A serine near the end of a helix, with an arginine one turn away and hydrophobic side chains alongside, marks this site on Immunity protein 35 of a polymorphic toxin system from Actinophytocola.

Target sequence: MTSIATLAELARLARPRLFAVYGLRHHPDAPPIIGWGMEFEGQDDVLFYLPEDSVTHHTVSAERVAQRFASLGEMHIDWFDEPSDRAEQLR

The starting binder is a nanobody, numbered sequentially along its chain: QVQLVESGGGLVQAGGSLRLSCAASGFTSSIDDMAWYRQAPGKEREWVAAIIIGWDITKYADSVKGRFTISRDNAKNTVYLQMNSLKPEDTAVYYCYVPQEGEYWGQGTQVTVSA

Here is the predicted structure of the unmutated complex.
């Protein structure tokens, strides 16, 4: 038997990790943020949105995204959600 | 060994055009992206343009947008920079750059734009 509360908990536990990719040493004229993505657990499965180009790409990792843009400068991957240890650190 | 070889530089009058080439060899995997940088005398090296191979994305510094076009030839593992409407401030050594399997720079090719 599956309730809405149980489904909500499963969805929260299974949510993708959100991240951004941006250049630390980008030329001042380049867009400062490359885009945003989400990484799905258990597979090499990342969706990455590039707002300047209005496209979404599928790839295997956030690191692979940073590698694809590394010729523009030093790339940083900023993860917005940490695993449960971040929630414990805030307690 | 990995090599990046630039060519196509030279002396040109303002308003003219040049086409630079960067031939890459020795990589063990397909190249993910390539970029052009340039360095004018007394200045730091600056990014000019990049092509993200496989996603068909090109990016340009604002100072060259509309004048420069980066492209590639898949069959020859070569990236080009078509430079139109050249200005004296485009005078620099132009380097190609690939940050894959290490960080690799070409030897550079001089572009000189006279007034």
């Amino acid at each position: 038997m599956t309730s809405i509360a149980t489904l909500a908990e499963l969805a929260r536990l299974a949510r993708p990790r959100l991240f951004a990719v941006y250049g630390l040493r980008h030329h001042p004229d380049a867009p400062p943020i490359i885009g945003w993505g989400m990484e799905f657990e258990g597979q090499d499965d990342v969706l990455f949105y590039l707002p300047e180009d209005s496209v979404t790409h599928h790839t295997v990792s956030a690191e692979r995204v940073a590698q694809r843009f590394a010729s523009l400068g030093e790339m940083h991957i900023d993860w917005f959600d940490e695993p449960s240890d971040r929630a414990e650190q805030l307690r | 060994q990995v090599q990046l070889v630039e060519s196509g530089g030279g002396l040109v009058q303002a308003g003219g055009s040049l086409r630079l080439s960067c031939a890459a060899s020795g990589f063990t995997s397909s190249i993910d992206d390539m970029a052009w940088y340039r360095q004018a005398p007394g200045k730091e090296r600056e990014w000019v343009a990049a092509i993200i191979i496989g996603w068909d994305i090109t990016k340009y510094a604002d100072s060259v947008k509309g004048r420069f076009t980066i492209s590639r030839d898949n069959a020859k593992n070569t990236v080009y920079l078509q430079m139109n409407s050249l200005k004296p401030e485009d005078t620099a050594v132009y380097y190609c750059y690939v940050p894959q399997e290490g960080e690799y720079w070409g030897q550079g090719t001089q572009v000189t734009v006279s007034a």

All structures and outcomes here are computed from models of the interface, and none is measured. Each variant is compared with the baseline, the best design so far.

Consider p.Gly54Asp/p.Glu103Gln. Gly54 in CDR2 grazes target Arg68, while Glu103 in CDR3 has no steady partner. Predicted affinity rises, and both changes enter the baseline. Asp54 rests against Arg68 in a salt bridge, the likely source of the gain since Gln103 stays unengaged, though neither change is tested alone.

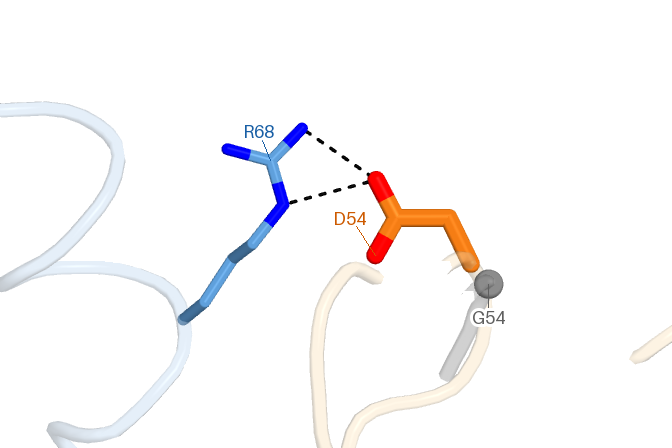
The p.Gly54Asp change beside target Arg68, with old side chains gray, new ones orange and target residues blue. These views use one predicted model apiece and draw its polar contacts as dashes; the text goes by what most predictions agree on, which may be fewer bonds.

Relative to the baseline, p.Ile57Asp, replacing a CDR2 contact with target Leu50, is expected to bind far worse. Asp57 sits near target Asp53, apparently trading hydrophobic packing for repulsion.

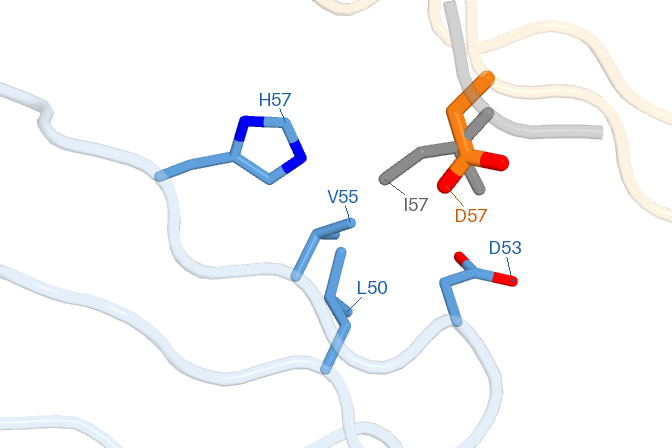
The p.Ile57Asp change with target Leu50, Asp53, Val55 and His57.

With p.Ile52Val, at a CDR2 position touching target Arg68 and Phe69, the modelled binder holds more firmly and becomes the baseline. Valine keeps both contacts, and binder Ile57 now reaches Phe69. Losing a methyl group may let the loop settle closer.

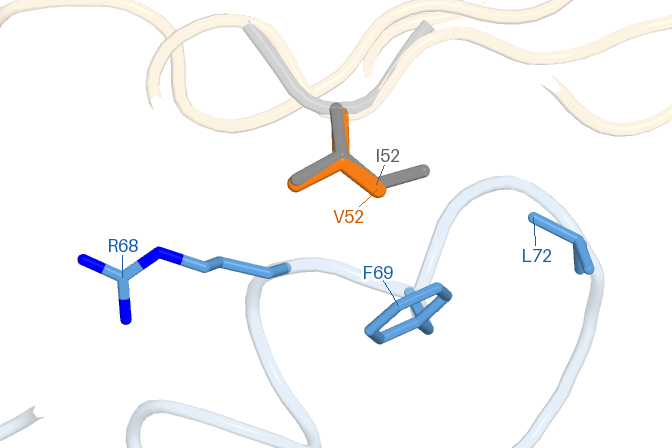
The p.Ile52Val change with target Arg68, Phe69 and Leu72.

In CDR3, where tyrosine lies against target Ser71, p.Tyr97Leu leaves predicted binding about level and is not kept. Leucine makes the same contact, so the ring seems dispensable.

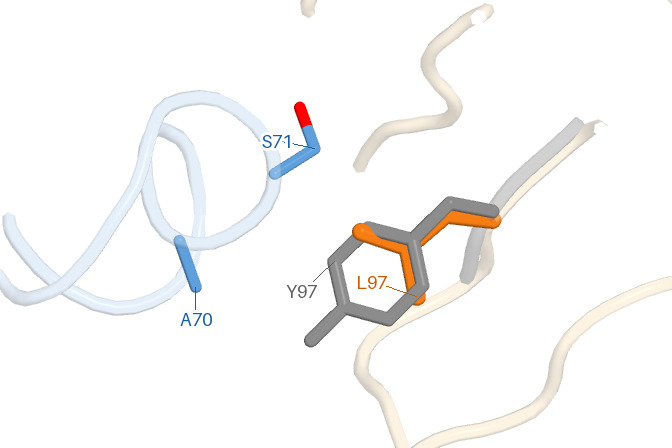
The p.Tyr97Leu change with target Ala70 and Ser71.

Consider p.Ala50Tyr, at a CDR2 alanine resting on target Leu72. Computed affinity falls sharply. Tyrosine touches Leu72 and target Phe69, but binder Ile57 loses Phe69 and binder Asp33 loses its packing against target Ser71. The ring probably crowds its neighbours.

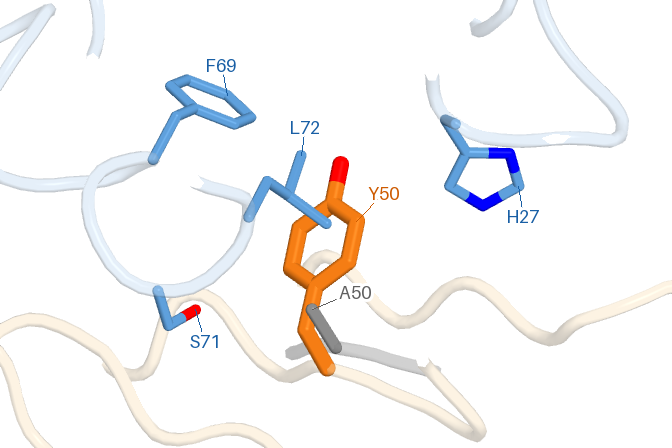
The p.Ala50Tyr change with target His27, Phe69, Ser71 and Leu72.

Relative to the baseline, p.Ala35Ser/p.Tyr97Leu, at CDR1 and CDR3 residues that both touch target Ser71, is predicted to bind about the same and is set aside. Both contacts persist, and Ser35 adds hydrogen bonds to Ser71 without evident benefit in this pairing.

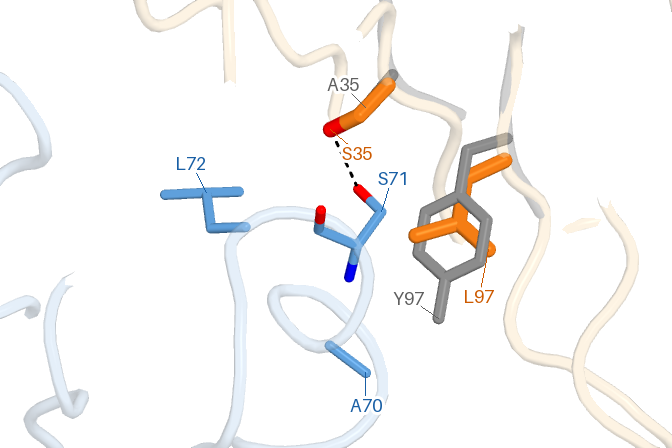
The p.Ala35Ser/p.Tyr97Leu changes with target Ala70, Ser71 and Leu72.

With p.Ala35Tyr/p.Asp54Gln, replacing the alanine against target Ser71 and the aspartate paired with target Arg68, the predicted hold is much weaker. No reliable binding arrangement emerges. Crowding at 35 and the missing charge at 54 could each contribute.

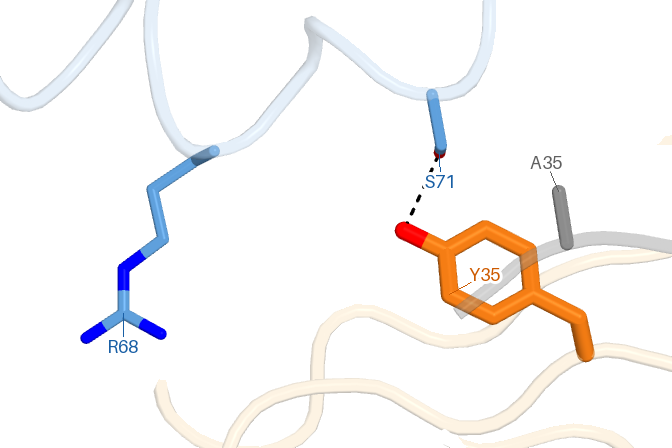
The p.Ala35Tyr change with target Arg68 and Ser71.

In CDR2, where tryptophan spans target Leu50, His57, Thr59, Arg68 and Phe69, p.Trp55His greatly weakens modelled binding. The variant cannot be placed with confidence. A smaller, more polar ring probably fails to fill the space between strand and helix.

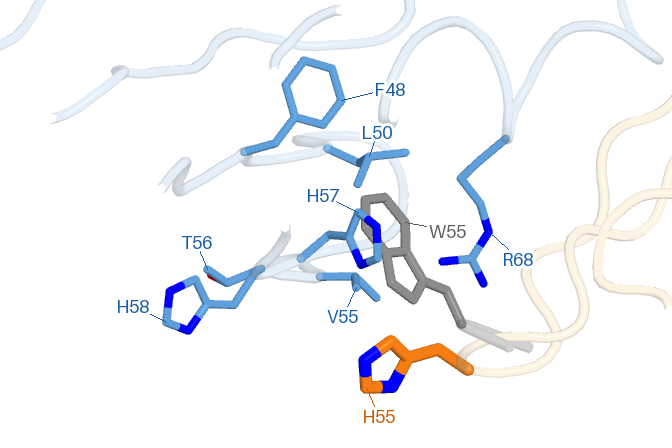
The p.Trp55His change with target Phe48, Leu50, His57 and Arg68.

Consider p.Asp33Asn/p.Ala35Ser in CDR1. Asp33 touches target Arg68 and hydrogen-bonds to target Ala70 and Ser71, while Ala35 rests on Ser71. Predicted affinity rises, making this the baseline. Asn33 bonds to Ser71 and the backbone of target Gln67, Ser35 bonds to Ser71, and binder Trp55 gains target Phe48. Small polar groups seem to suit this helix end. Ser35 brings no evident gain alongside Leu97, so the benefit may come from Asn33 or from the pair.

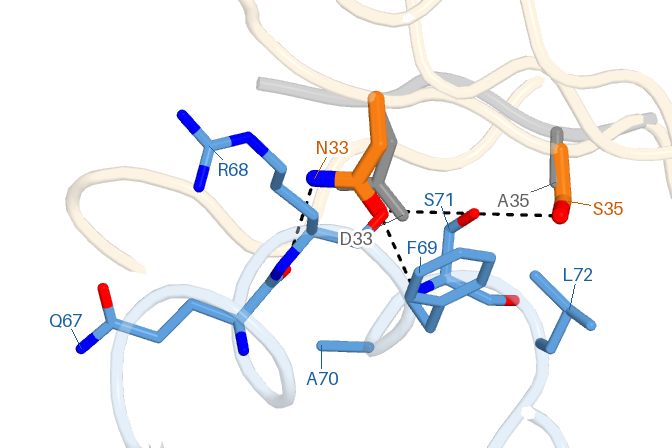
The p.Asp33Asn/p.Ala35Ser changes with target Gln67 through Leu72.

The variant p.Asn33Leu/p.Pro99Ser replaces the asparagine bonded to target Gln67 and Ser71 and a CDR3 proline against target Ala70 and Ser71. Relative to the baseline, it is expected to bind far worse. Its placement is uncertain, but lost side-chain hydrogen bonds or a looser CDR3 could be responsible.

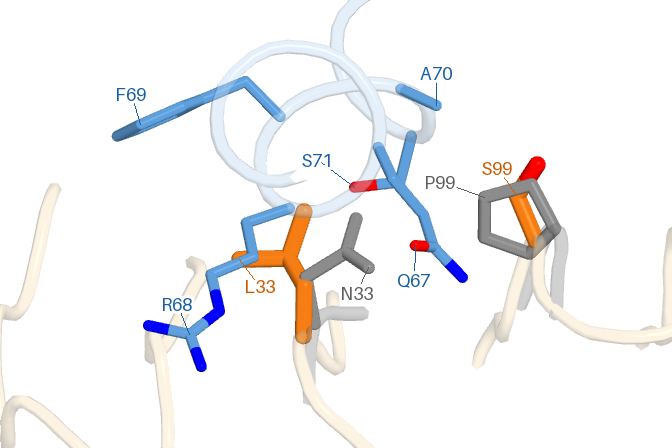
The p.Asn33Leu/p.Pro99Ser changes with target Gln67 through Ser71.

With p.Asn33Val/p.Ile57Asn, changing that same asparagine and an isoleucine now touching target Asp53 and Phe69, the modelled binder holds far less firmly. No dependable contacts can be read. The variant puts a nonpolar group at a hydrogen-bonding position and a polar one at a packing position, and either might hurt.

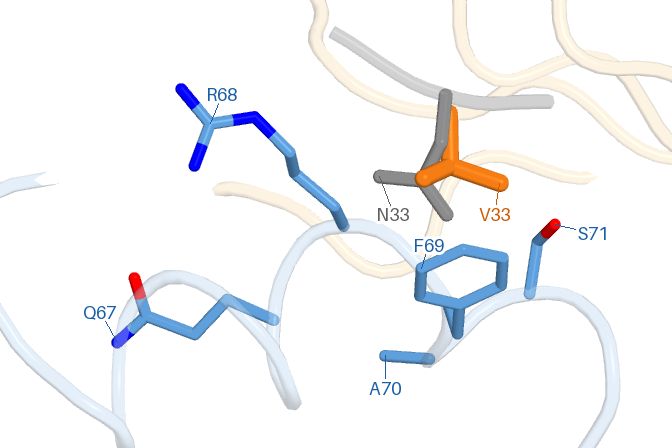
The p.Asn33Val change laid onto the earlier design's pose, with target Gln67 through Ser71.

At the serine bonded to target Ser71 and the tryptophan bridging the target's strands and helix, p.Ser35Gln/p.Trp55Ser greatly weakens predicted binding. The complex has no trustworthy geometry. Losing the large ring is a plausible cause, and glutamine may also be too long for position 35.

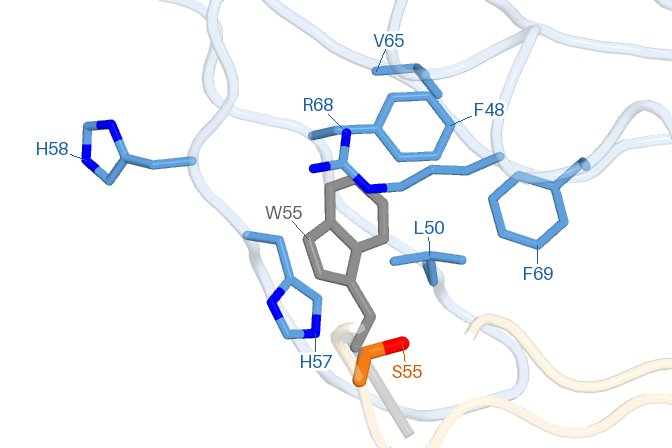
The p.Trp55Ser change laid onto the earlier design's pose, with target Phe48, Leu50, His57, Arg68 and Phe69.

Consider p.Lys59Gly, at a CDR2 lysine that forms salt bridges with target Glu52 and Asp53 and lies along target Leu72. Computed affinity drops steeply. Glycine only brushes Leu72, and binder Ser35 loses its hydrogen bonds to target Ser71. Both lysine's charge and its long chain appear to steady the interface.

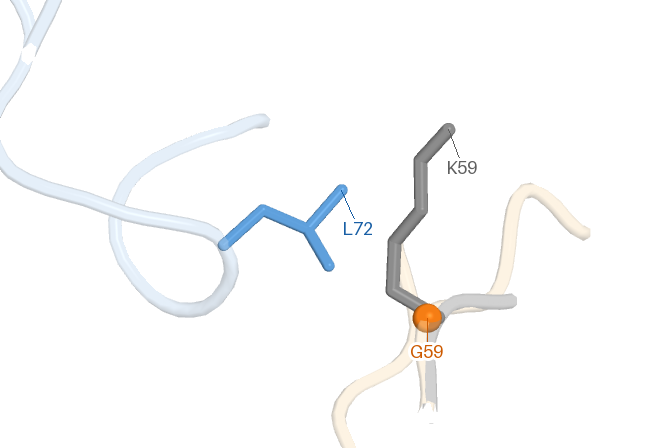
The p.Lys59Gly change with target Leu72, the old binder laid onto the new pose.

Relative to the baseline, p.Val52Leu, at the valine against target Arg68 and Phe69, is predicted to bind far worse. Leucine retains both contacts, but binder Ile57 loses Phe69. That contact is also absent with isoleucine at 52, suggesting a tight space, though it hardly explains so large a drop.

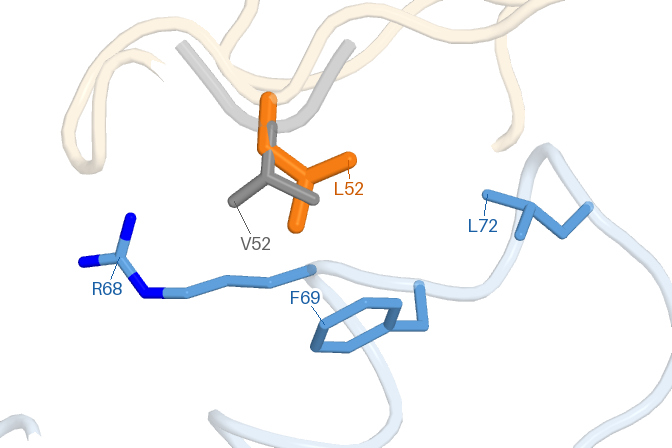
The p.Val52Leu change with target Arg68, Phe69 and Leu72.

With p.Ser35Ala/p.Trp55Phe, again changing the serine bonded to target Ser71 and the tryptophan between strands and helix, the computed hold is much weaker. Ala35 scarcely reaches Ser71. Phe55 keeps target His57, Arg68 and Phe69 and gains Val55, but loses Phe48, Leu50 and Thr59. Binder Tyr37, Trp47 and Tyr97 also lose contacts, and a new salt bridge from binder Asp32 to Arg68 does not compensate. The smaller ring and missing hydroxyl may both matter.

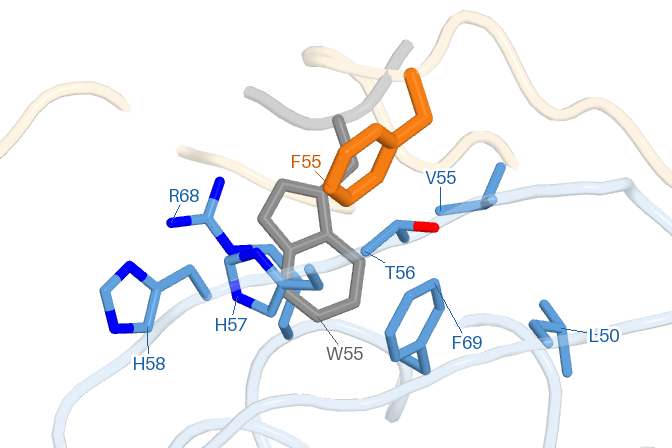
The p.Trp55Phe change with target Leu50, Val55, His57, Arg68 and Phe69.

In CDR1, where aspartate pairs with target Arg64, p.Asp32Glu leaves predicted binding much as it is and is not adopted. The salt bridge survives, so either length seems acceptable. Elsewhere, gains such as binder Lys65 pairing with target Glu52 may be offset by binder Glu46 nearing target Asp29 and binder Trp55 losing target Phe48.

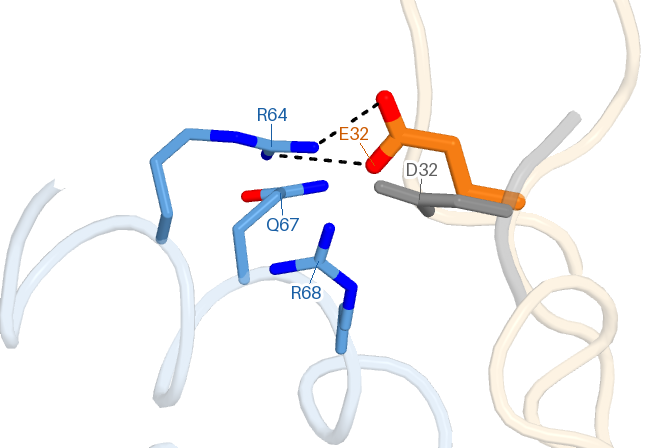
The p.Asp32Glu change with target Arg64, Gln67 and Arg68.

The best design carries p.Asp33Asn/p.Ala35Ser/p.Ile52Val/p.Gly54Asp/p.Glu103Gln. It is predicted to bind far better than the starting nanobody, with moderate confidence in its interface.

Final sequence: QVQLVESGGGLVQAGGSLRLSCAASGFTSSIDNMSWYRQAPGKEREWVAAIVIDWDITKYADSVKGRFTISRDNAKNTVYLQMNSLKPEDTAVYYCYVPQEGQYWGQGTQVTVSA

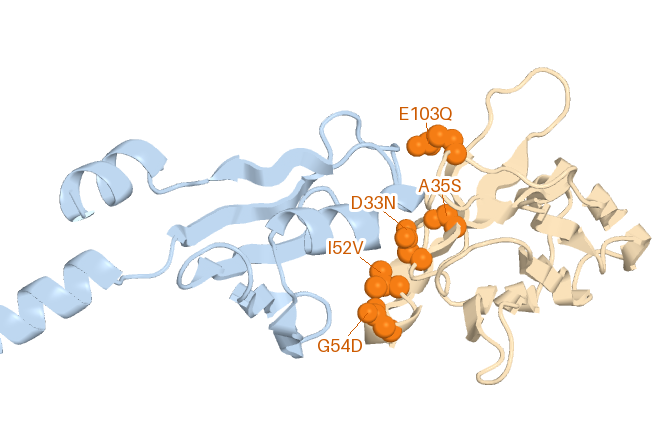
The final complex, with the target pale blue, the binder pale orange and side chains that differ from the start as orange spheres.

The predictions favor a binder that fits closely around the target helix from Arg64 to Leu72. In CDR2, they favor tryptophan at 55 to span strands and helix, compact valine at 52, and hydrophobic isoleucine at 57 beside target Phe69. In CDR1, they favor small hydrogen-bonding side chains, Asn33 together with Ser35, around target Ser71.

Complementary charges surround this core: either acid at binder position 32 for target Arg64, binder Asp54 for target Arg68, and binder Lys59 for target Glu52 and Asp53. Binder position 97 accepts leucine or tyrosine. Framework Tyr37 and Trp47 also touch the target but remain untested.

The models argue against bulk at binder position 50, leucine at 52, a smaller residue at 55, an acid at 57 and removal of the lysine side chain at 59. Large residues at 35 and hydrophobic ones at 33 also look unfavorable, although that evidence comes only from paired changes.